Target, a cysteine dioxygenase from Pseudomonadota: MSRLTNLADRLLRWLLPRVAGKRKPDLTIGPLADPYLCRWYVLPRNRLFNVYLHQFWRSDDDRALHDHPWWSLSWCLRGTMVEHTIAPGGIHRRQRVRAGDVRLRTARAAHRLEVEHGAAPVYTLFITGPRLRAWGFHCPAAGWVPWQRFVAGTDDASRGLIGPGCGDEPVPDDPSNDWRKFSRKLTPWKERDHA

Starting nanobody (VHH): QVQLQESGGGLVQAGGSLRLSCAASGRTDFLPAMGWFRQAPGKEREFVAAVRRIGKNTYYADSVKGRFTISRDNAKNTVFLQMNSLKPEDTAVYYCAGGFLGEYPTEEKEYFYWGKGTQVTVSS

Structure prediction before any mutation:
Amino acid sequence: MSRLTNLADRLLRWLLPRVAGKRKPDLTIGPLADPYLCRWYVLPRNRLFNVYLHQFWRSDDDRALHDHPWWSLSWCLRGTMVEHTIAPGGIHRRQRVRAGDVRLRTARAAHRLEVEHGAAPVYTLFITGPRLRAWGFHCPAAGWVPWQRFVAGTDDASRGLIGPGCGDEPVPDDPSNDWRKFSRKLTPWKERDHA
Amino acid sequence: QVQLQESGGGLVQAGGSLRLSCAASGRTDFLPAMGWFRQAPGKEREFVAAVRRIGKNTYYADSVKGRFTISRDNAKNTVFLQMNSLKPEDTAVYYCAGGFLGEYPTEEKEYFYWGKGTQVTVSS
Repeated sequence: MSRLTNLADRLLRWLLPRVAGKRKPDLTIGPLADPYLCRWYVLPRNRLFNVYLHQFWRSDDDRALHDHPWWSLSWCLRGTMVEHTIAPGGIHRRQRVRAGDVRLRTARAAHRLEVEHGAAPVYTLFITGPRLRAWGFHCPAAGWVPWQRFVAGTDDASRGLIGPGCGDEPVPDDPSNDWRKFSRKLTPWKERDHA
Repeated sequence: QVQLQESGGGLVQAGGSLRLSCAASGRTDFLPAMGWFRQAPGKEREFVAAVRRIGKNTYYADSVKGRFTISRDNAKNTVFLQMNSLKPEDTAVYYCAGGFLGEYPTEEKEYFYWGKGTQVTVSS
């Protein structure tokens, strides 16, 4: 086991009772009965940088890659996720993120996180810089869509659910066959073609 | 702080049933799972069962599968272990535990909070 993996485990065992054990999450995204993410502020929130303890219960429900309003550093403390990205040339990459792994991302870096059913929860220490831009989703045909127009609503529960999504773009039958599979809409093809 | 208190232990004849309860005082909403371990005299503590806080996933040791059922009442902050078809080999102190339920739900080190235990004795 690497030194970074050992340090991650020790940090989580130290942090969890002292932060999460003393107070409710500062933010819960997703329905209360089936949350996507619980977040605790490790330090008081501020305009320069923030440090969060994240507990992921589900994959990102979006069918498109998303970006962020800030740069971020993510240190996986426990568990395993798959990060989906699009490399130059439109190449879909899948990269496993394991306990001990560190990922630094620019604000414009688009990704989607997958947590396998039964593997939850995954814990990360998440550090962000200042908020410097709007964020949203990268649709294959429509391009960048602000998050407000993609999700079902702006409240915490609805932010984790797809609403209008990428609009009229086709939804592949088998998401494993097309790099655009991350743009799948909630609206069935039947409603758009034969309604 | 989280404190766990077991109840429902006692003496029962082989083939009988018992229901253990574990009441938590304090918040348990940040713990992914709660479960039960047991320790027979002269033996190391072993995993019995666990249940996730979110979803309905349950986990059982092979030695109790089919006979024991773990359940959770989130409103009452309580976890139950229904033990049926009890055998003398089930005699042990039973401990309630709460903690991480990542890749290794059967490992003792994945559990952070522990109760004081309740004795279950199964006579021949």

The site comprised a helical stretch of the target from L12 to K22, strand residues Q55, R78 and Y123, and nearby loops bearing W57 and P121. In the starting binder, CDR1 lay against target A20 and its neighbours, CDR2 met W57, and CDR3 reached R13, P17 and R78.

Residues are numbered sequentially along each chain, not by an antibody scheme, and all substitutions were in the binder. No binder was made or assayed; all structures and binding effects are predictions.

## Mutant 1

For this binder, F30Y was predicted to hinder binding severely. In CDR1, F30 had nestled among target L16, A20, G21 and W40, with its backbone hydrogen-bonded to Q55. The mutant could not be placed reliably on the target, perhaps because this largely nonpolar niche poorly accommodated a hydroxyl at the ring's tip.

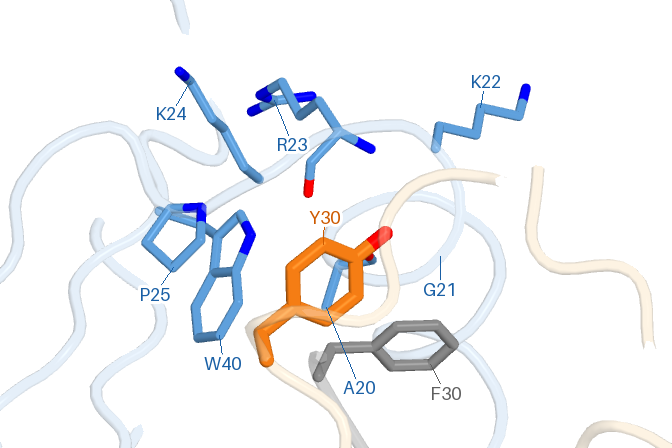
F30Y near target A20, G21 and W40, with the old side chain gray, the new one orange and target residues blue. These views use one predicted model apiece and draw its polar contacts as dashes; the text goes by what most predictions agree on, which may be fewer bonds.

## Mutant 2

F30S+I54R+F100Y probably impaired binding greatly, judging by the prediction. It removed the F30 ring, put a charge where CDR2 residue I54 had touched target W57, and added a hydroxyl to F100 in CDR3. No dependable complex emerged to show which change mattered.

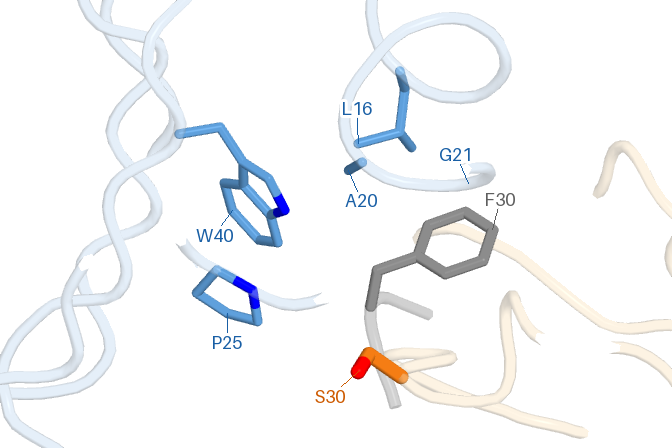
F30S laid onto the earlier design's pose, near target L16, A20 and W40.

## Mutant 3

According to the structural model, P32V+R53Y+F112A sharply decreased binding. Binder P32 had rested on target W57 and P121, R53 had grazed W57, and F112 had covered P17. Alanine would give up most of that cover, but the mutant's placement was too uncertain to establish a cause. The starting design was retained.

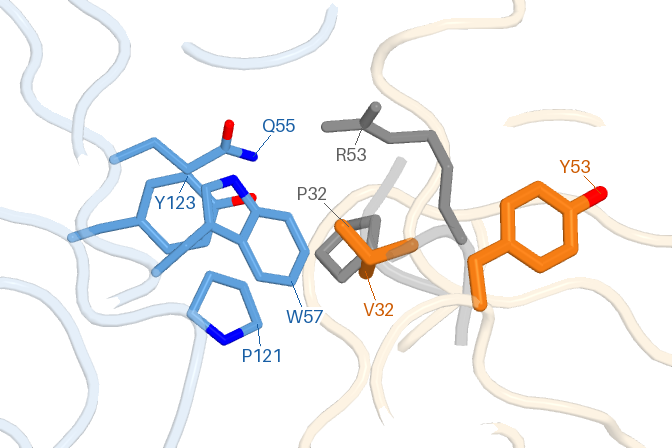
P32V+R53Y beside target Q55, W57 and P121.

## Mutant 4

For this binder, F30S+P32V+E103D helped predicted binding. S30 gave up the phenylalanine's contacts for a hydrogen bond to the backbone of target A20, while V32 stayed against target W57 and P121. In CDR3, where E103 had lacked a steady partner, D103 formed a salt bridge with target R78. Binder F100 also gained contact with target A20 and G21 and a backbone hydrogen bond to Y123.

F100 may have settled into space vacated by F30, although no substitution could be credited alone. All three were carried forward in the best design so far.

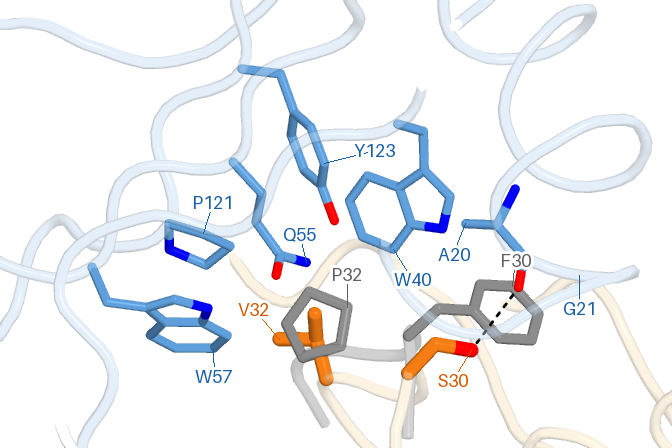
F30S+P32V with target A20, W57 and P121.

## Mutant 5

R52S+F100Y+Y104I+F112W probably caused a large loss of binding, as modelled. Binder R52 had hydrogen-bonded to the backbone of target A120, F100 and F112 had lined the target helix, and Y104 had skimmed target R78. Serine lacks arginine's reach and larger rings might crowd the helix, but no credible pose was available to check either idea.

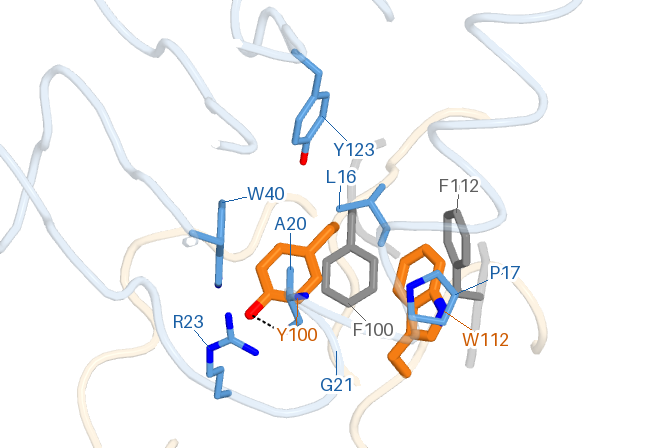
F100Y+F112W with target L16, P17, A20 and G21.

## Mutant 6

According to the structural model, I54R decreased binding. I54 had leaned on target P35 and W57; arginine kept W57, lost P35 and formed a salt bridge with D34. Binder R53 and L101 gained contact with target W57 and L12, respectively. The added contacts did not explain the decline, though the new ion pair may not have repaid the cost of shedding water.

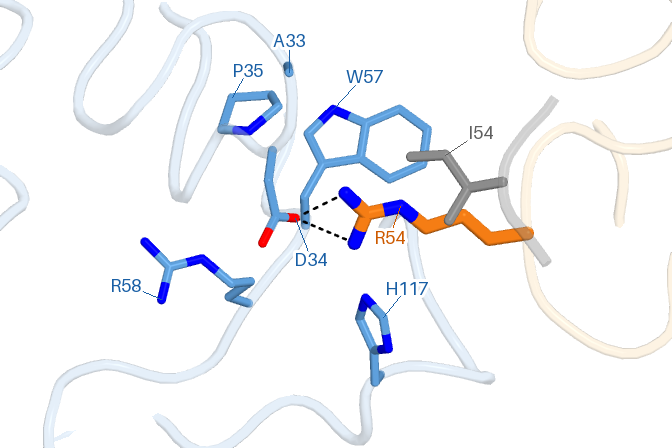
I54R near target D34, P35 and W57, with the old binder laid onto the new pose.

## Mutant 7

For this binder, L101F was predicted to help binding. In CDR3, L101 had touched target L16, R78 and Y123. Phenylalanine kept these partners and extended to L12 and R13, although binder F112 lost contact with target L16. The broad, flat ring presumably filled the space between helix and strands more completely. L101F was carried forward.

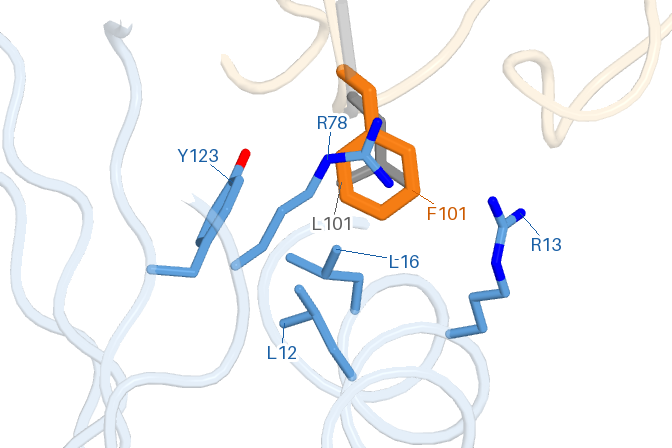
L101F among target L12, R13, L16, R78 and Y123.

## Mutant 8

F100N+F101I+F112P+Y113F probably impaired binding severely, the prediction indicated. Binder F100, F101 and F112 had together covered the target helix from L12 to G21, whereas Y113 was peripheral. No reliable complex was obtained, plausibly because three interface rings disappeared at once.

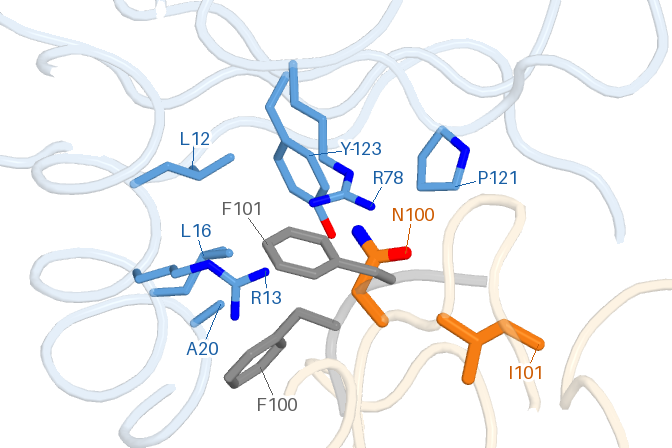
F100N+F101I laid onto the earlier design's pose, near target L16, A20 and Y123.

## Mutant 9

According to the structural model, R52I+F100D+F101T+F112L greatly decreased binding. Isoleucine could not reproduce the hydrogen bond from binder R52 to target A120, and the three phenylalanines along the target helix became smaller residues, two of them polar. The binding mode was unresolved, with lost hydrophobic surface a likely contributor.

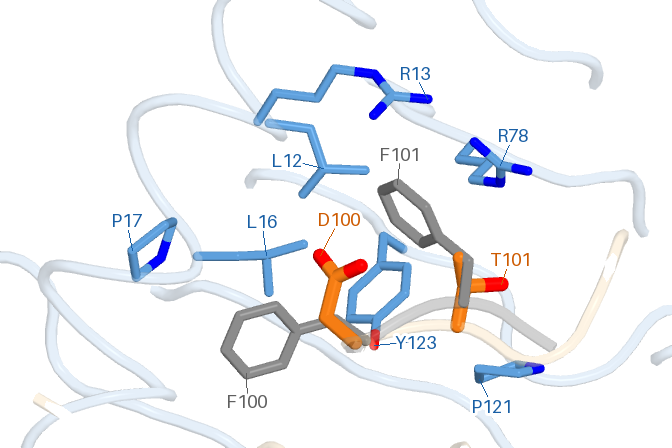
F100D+F101T laid onto the earlier design's pose, near target L16, R78 and Y123.

## Mutant 10

For this binder, R27L+F100I+Y104R+E110M was expected to hinder binding strongly. Binder R27 had run along target G21 to K24, F100 had lain on the helix, and E110 had formed salt bridges with target R13 and R78. Removing that acid while adding arginine near target R78 may have upset the charge match, but the mutant had no trustworthy pose.

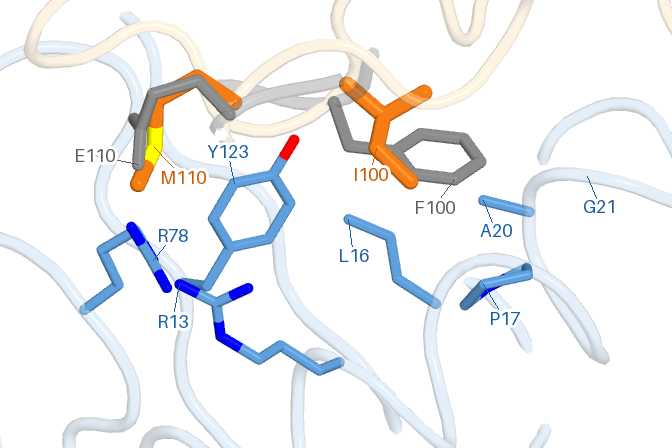
F100I+E110M with target R13, L16, A20 and R78.

## Mutant 11

F101D probably impaired binding drastically in the computed comparison. It replaced the ring lodged among target L12, R13, L16, R78 and Y123 with a short carboxylate, and no convincing complex remained. Despite the two target arginines, this pocket appeared to need nonpolar bulk more than an opposite charge.

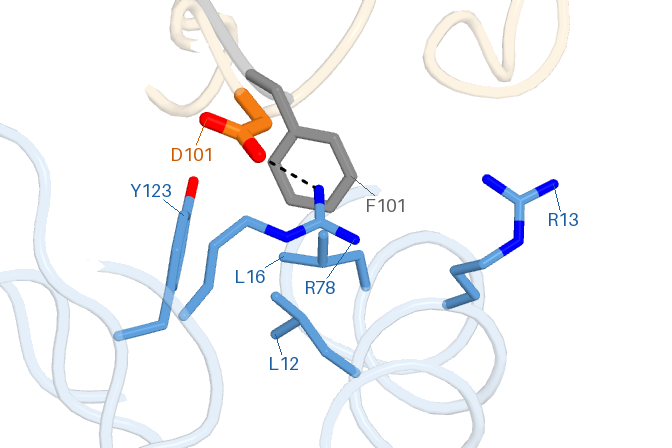
F101D with target L12, R13, L16, R78 and Y123.

## Mutant 12

According to the structural model, A33S+I54R+F100Y+P105L increased binding. Y100 no longer touched target P17, but kept L16, A20 and the backbone bond to Y123, and added a hydrogen bond to the G21 backbone. R54 retained target P35 and W57, paired with D34 and hydrogen-bonded to the P35 backbone, though it approached the like charge of R58. Binder F112 regained target L16, while binder R52 lost its bond to target A120.

Binder positions 33 and 105 made no steady contact before or after. Since I54R alone had been unfavorable, the tyrosine was a plausible contributor, but its effect was not isolated. All four substitutions entered the best design so far.

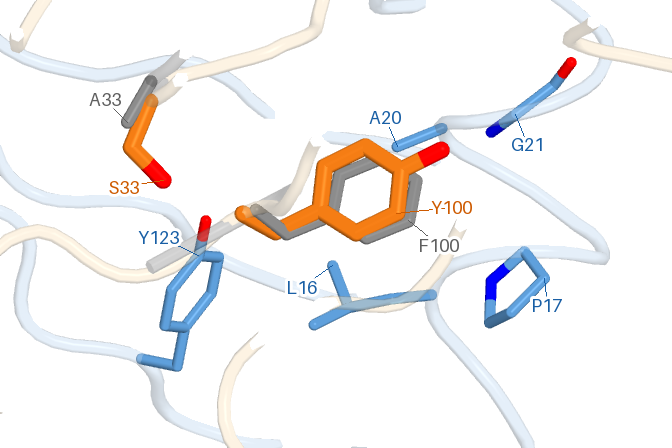
A33S+F100Y with target L16, A20, G21 and Y123.

## Mutant 13

For this binder, S30T+R53F+Y100L+F101E heavily hindered predicted binding. S30 and Y100 had hydrogen-bonded to the target backbone at A20 and G21, and R53 had only brushed target W57. The mutant could not be positioned with confidence. Placing an acid at binder position 101 echoed F101D and might have sufficed to cause the loss.

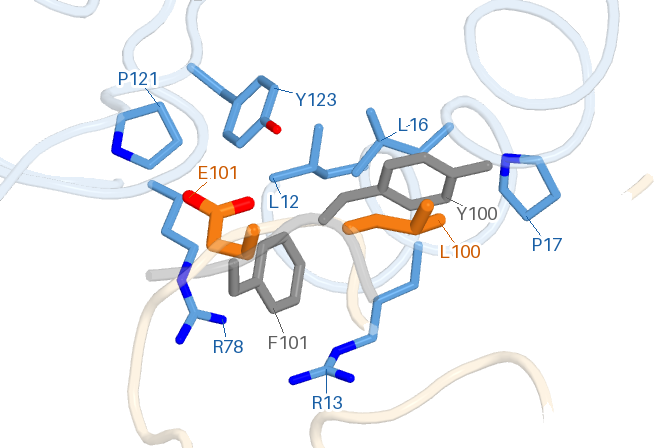
Y100L+F101E laid onto the earlier design's pose, near target L16, R78 and Y123.

## Mutant 14

F101I probably impaired binding by a wide margin, as modelled. Isoleucine lost target R13 and made only glancing contact with L12, L16, R78 and Y123. A restored hydrogen bond from binder R52 to target A120 did not compensate. Hydrophobicity alone thus seemed insufficient, with the β-branched side chain apparently the wrong shape to fill the pocket.

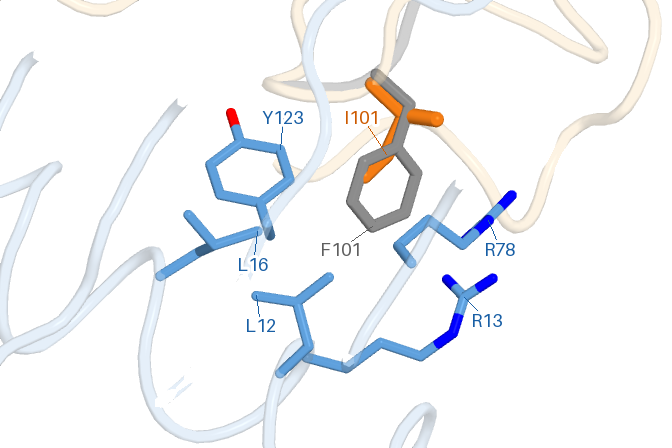
F101I with target L12, R13, L16, R78 and Y123.

## Mutant 15

According to the structural model, R54V left binding essentially unaffected. Valine kept only target W57, giving up the salt bridge to D34 and the hydrogen bond to P35 but avoiding repulsion from R58. The arginine's polar gains and costs may have roughly cancelled. R54 stayed in the best design so far.

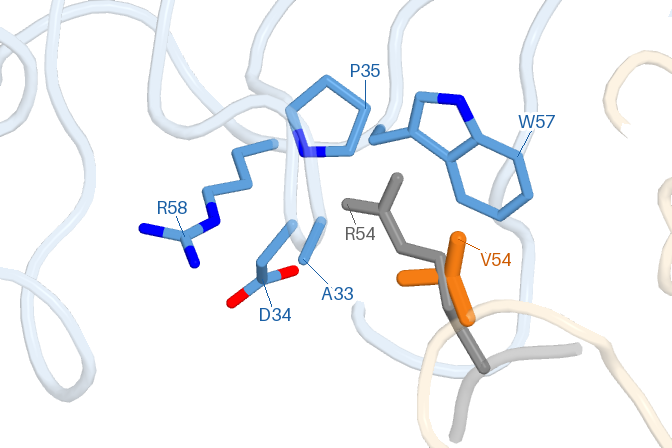
R54V beside target D34, P35, W57 and R58.

## Mutant 16

For this binder, F112V was computed to hinder binding. In CDR3, F112 had spanned target R13, L16 and P17, whereas valine reached only P17. The smaller side chain likely left part of the helix face uncovered.

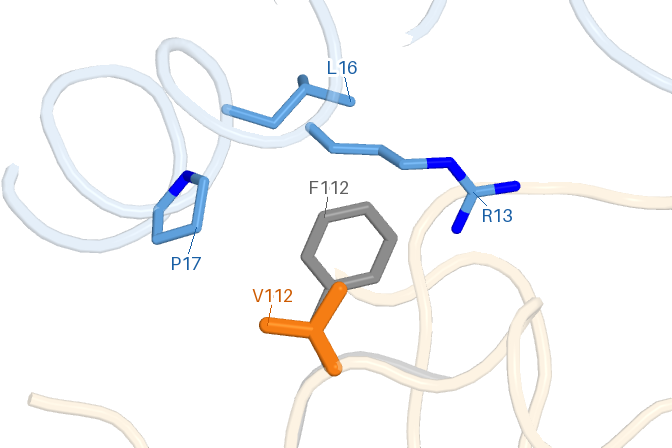
F112V beside target R13, L16 and P17.

## Mutant 17

R27L+R53W+R54H+F101W probably impaired binding, going by the prediction. L27 still lay along target G21 to K24, and W101 kept the phenylalanine's partners. H54 retained only target W57, W53 had no steady contact, and binder D29 gained a salt bridge with target K24. Because R54V had shed the same contacts without penalty, these changes did not clearly explain the decline.

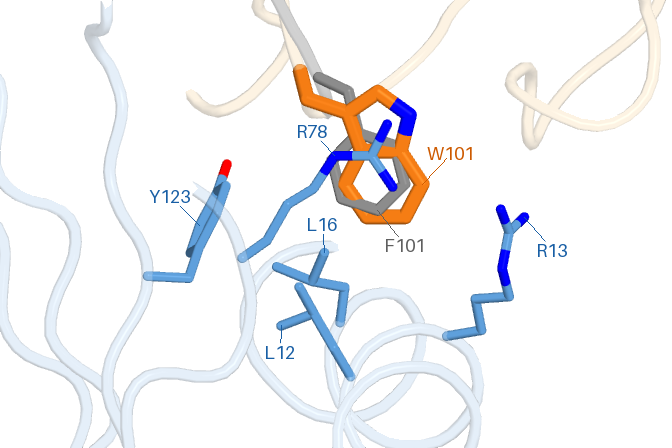
F101W with target L12, R13, L16, R78 and Y123.

## Final design

The best design overall was mutant 12: QVQLQESGGGLVQAGGSLRLSCAASGRTDSLVSMGWFRQAPGKEREFVAAVRRRGKNTYYADSVKGRFTISRDNAKNTVFLQMNSLKPEDTAVYYCAGGYFGDYLTEEKEYFYWGKGTQVTVSS

It carried F30S+P32V+A33S+I54R+F100Y+L101F+E103D+P105L and was predicted to bind far better than the starting nanobody, with a confidently modelled interface.

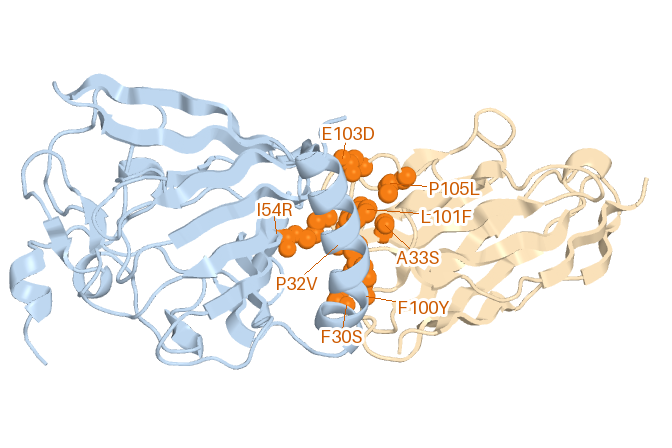
The final complex, with the target pale blue, the binder pale orange and side chains that differ from the start as orange spheres.

## What the target wanted from a binder

The predictions favored an aromatic CDR3 surface against the target helix. The clearest evidence was at binder position 101, where phenylalanine surpassed leucine and far surpassed isoleucine and aspartate, and at 112, where it surpassed valine. Y100 extended this surface to target A20 and G21, while the acids D103 and E110 paired with target R78, and E110 also with R13, although these positions changed only in combinations.

Around this core, the favored design had a small polar residue at binder position 30 and valine at 32 against target W57 and P121. At position 54, arginine and valine both met target W57 and served about equally, so an extra salt bridge did not guarantee better predicted binding. The predictions argued against tyrosine at 30, acidic or β-branched residues at 101, and shrinking the CDR3 rings that covered the helix.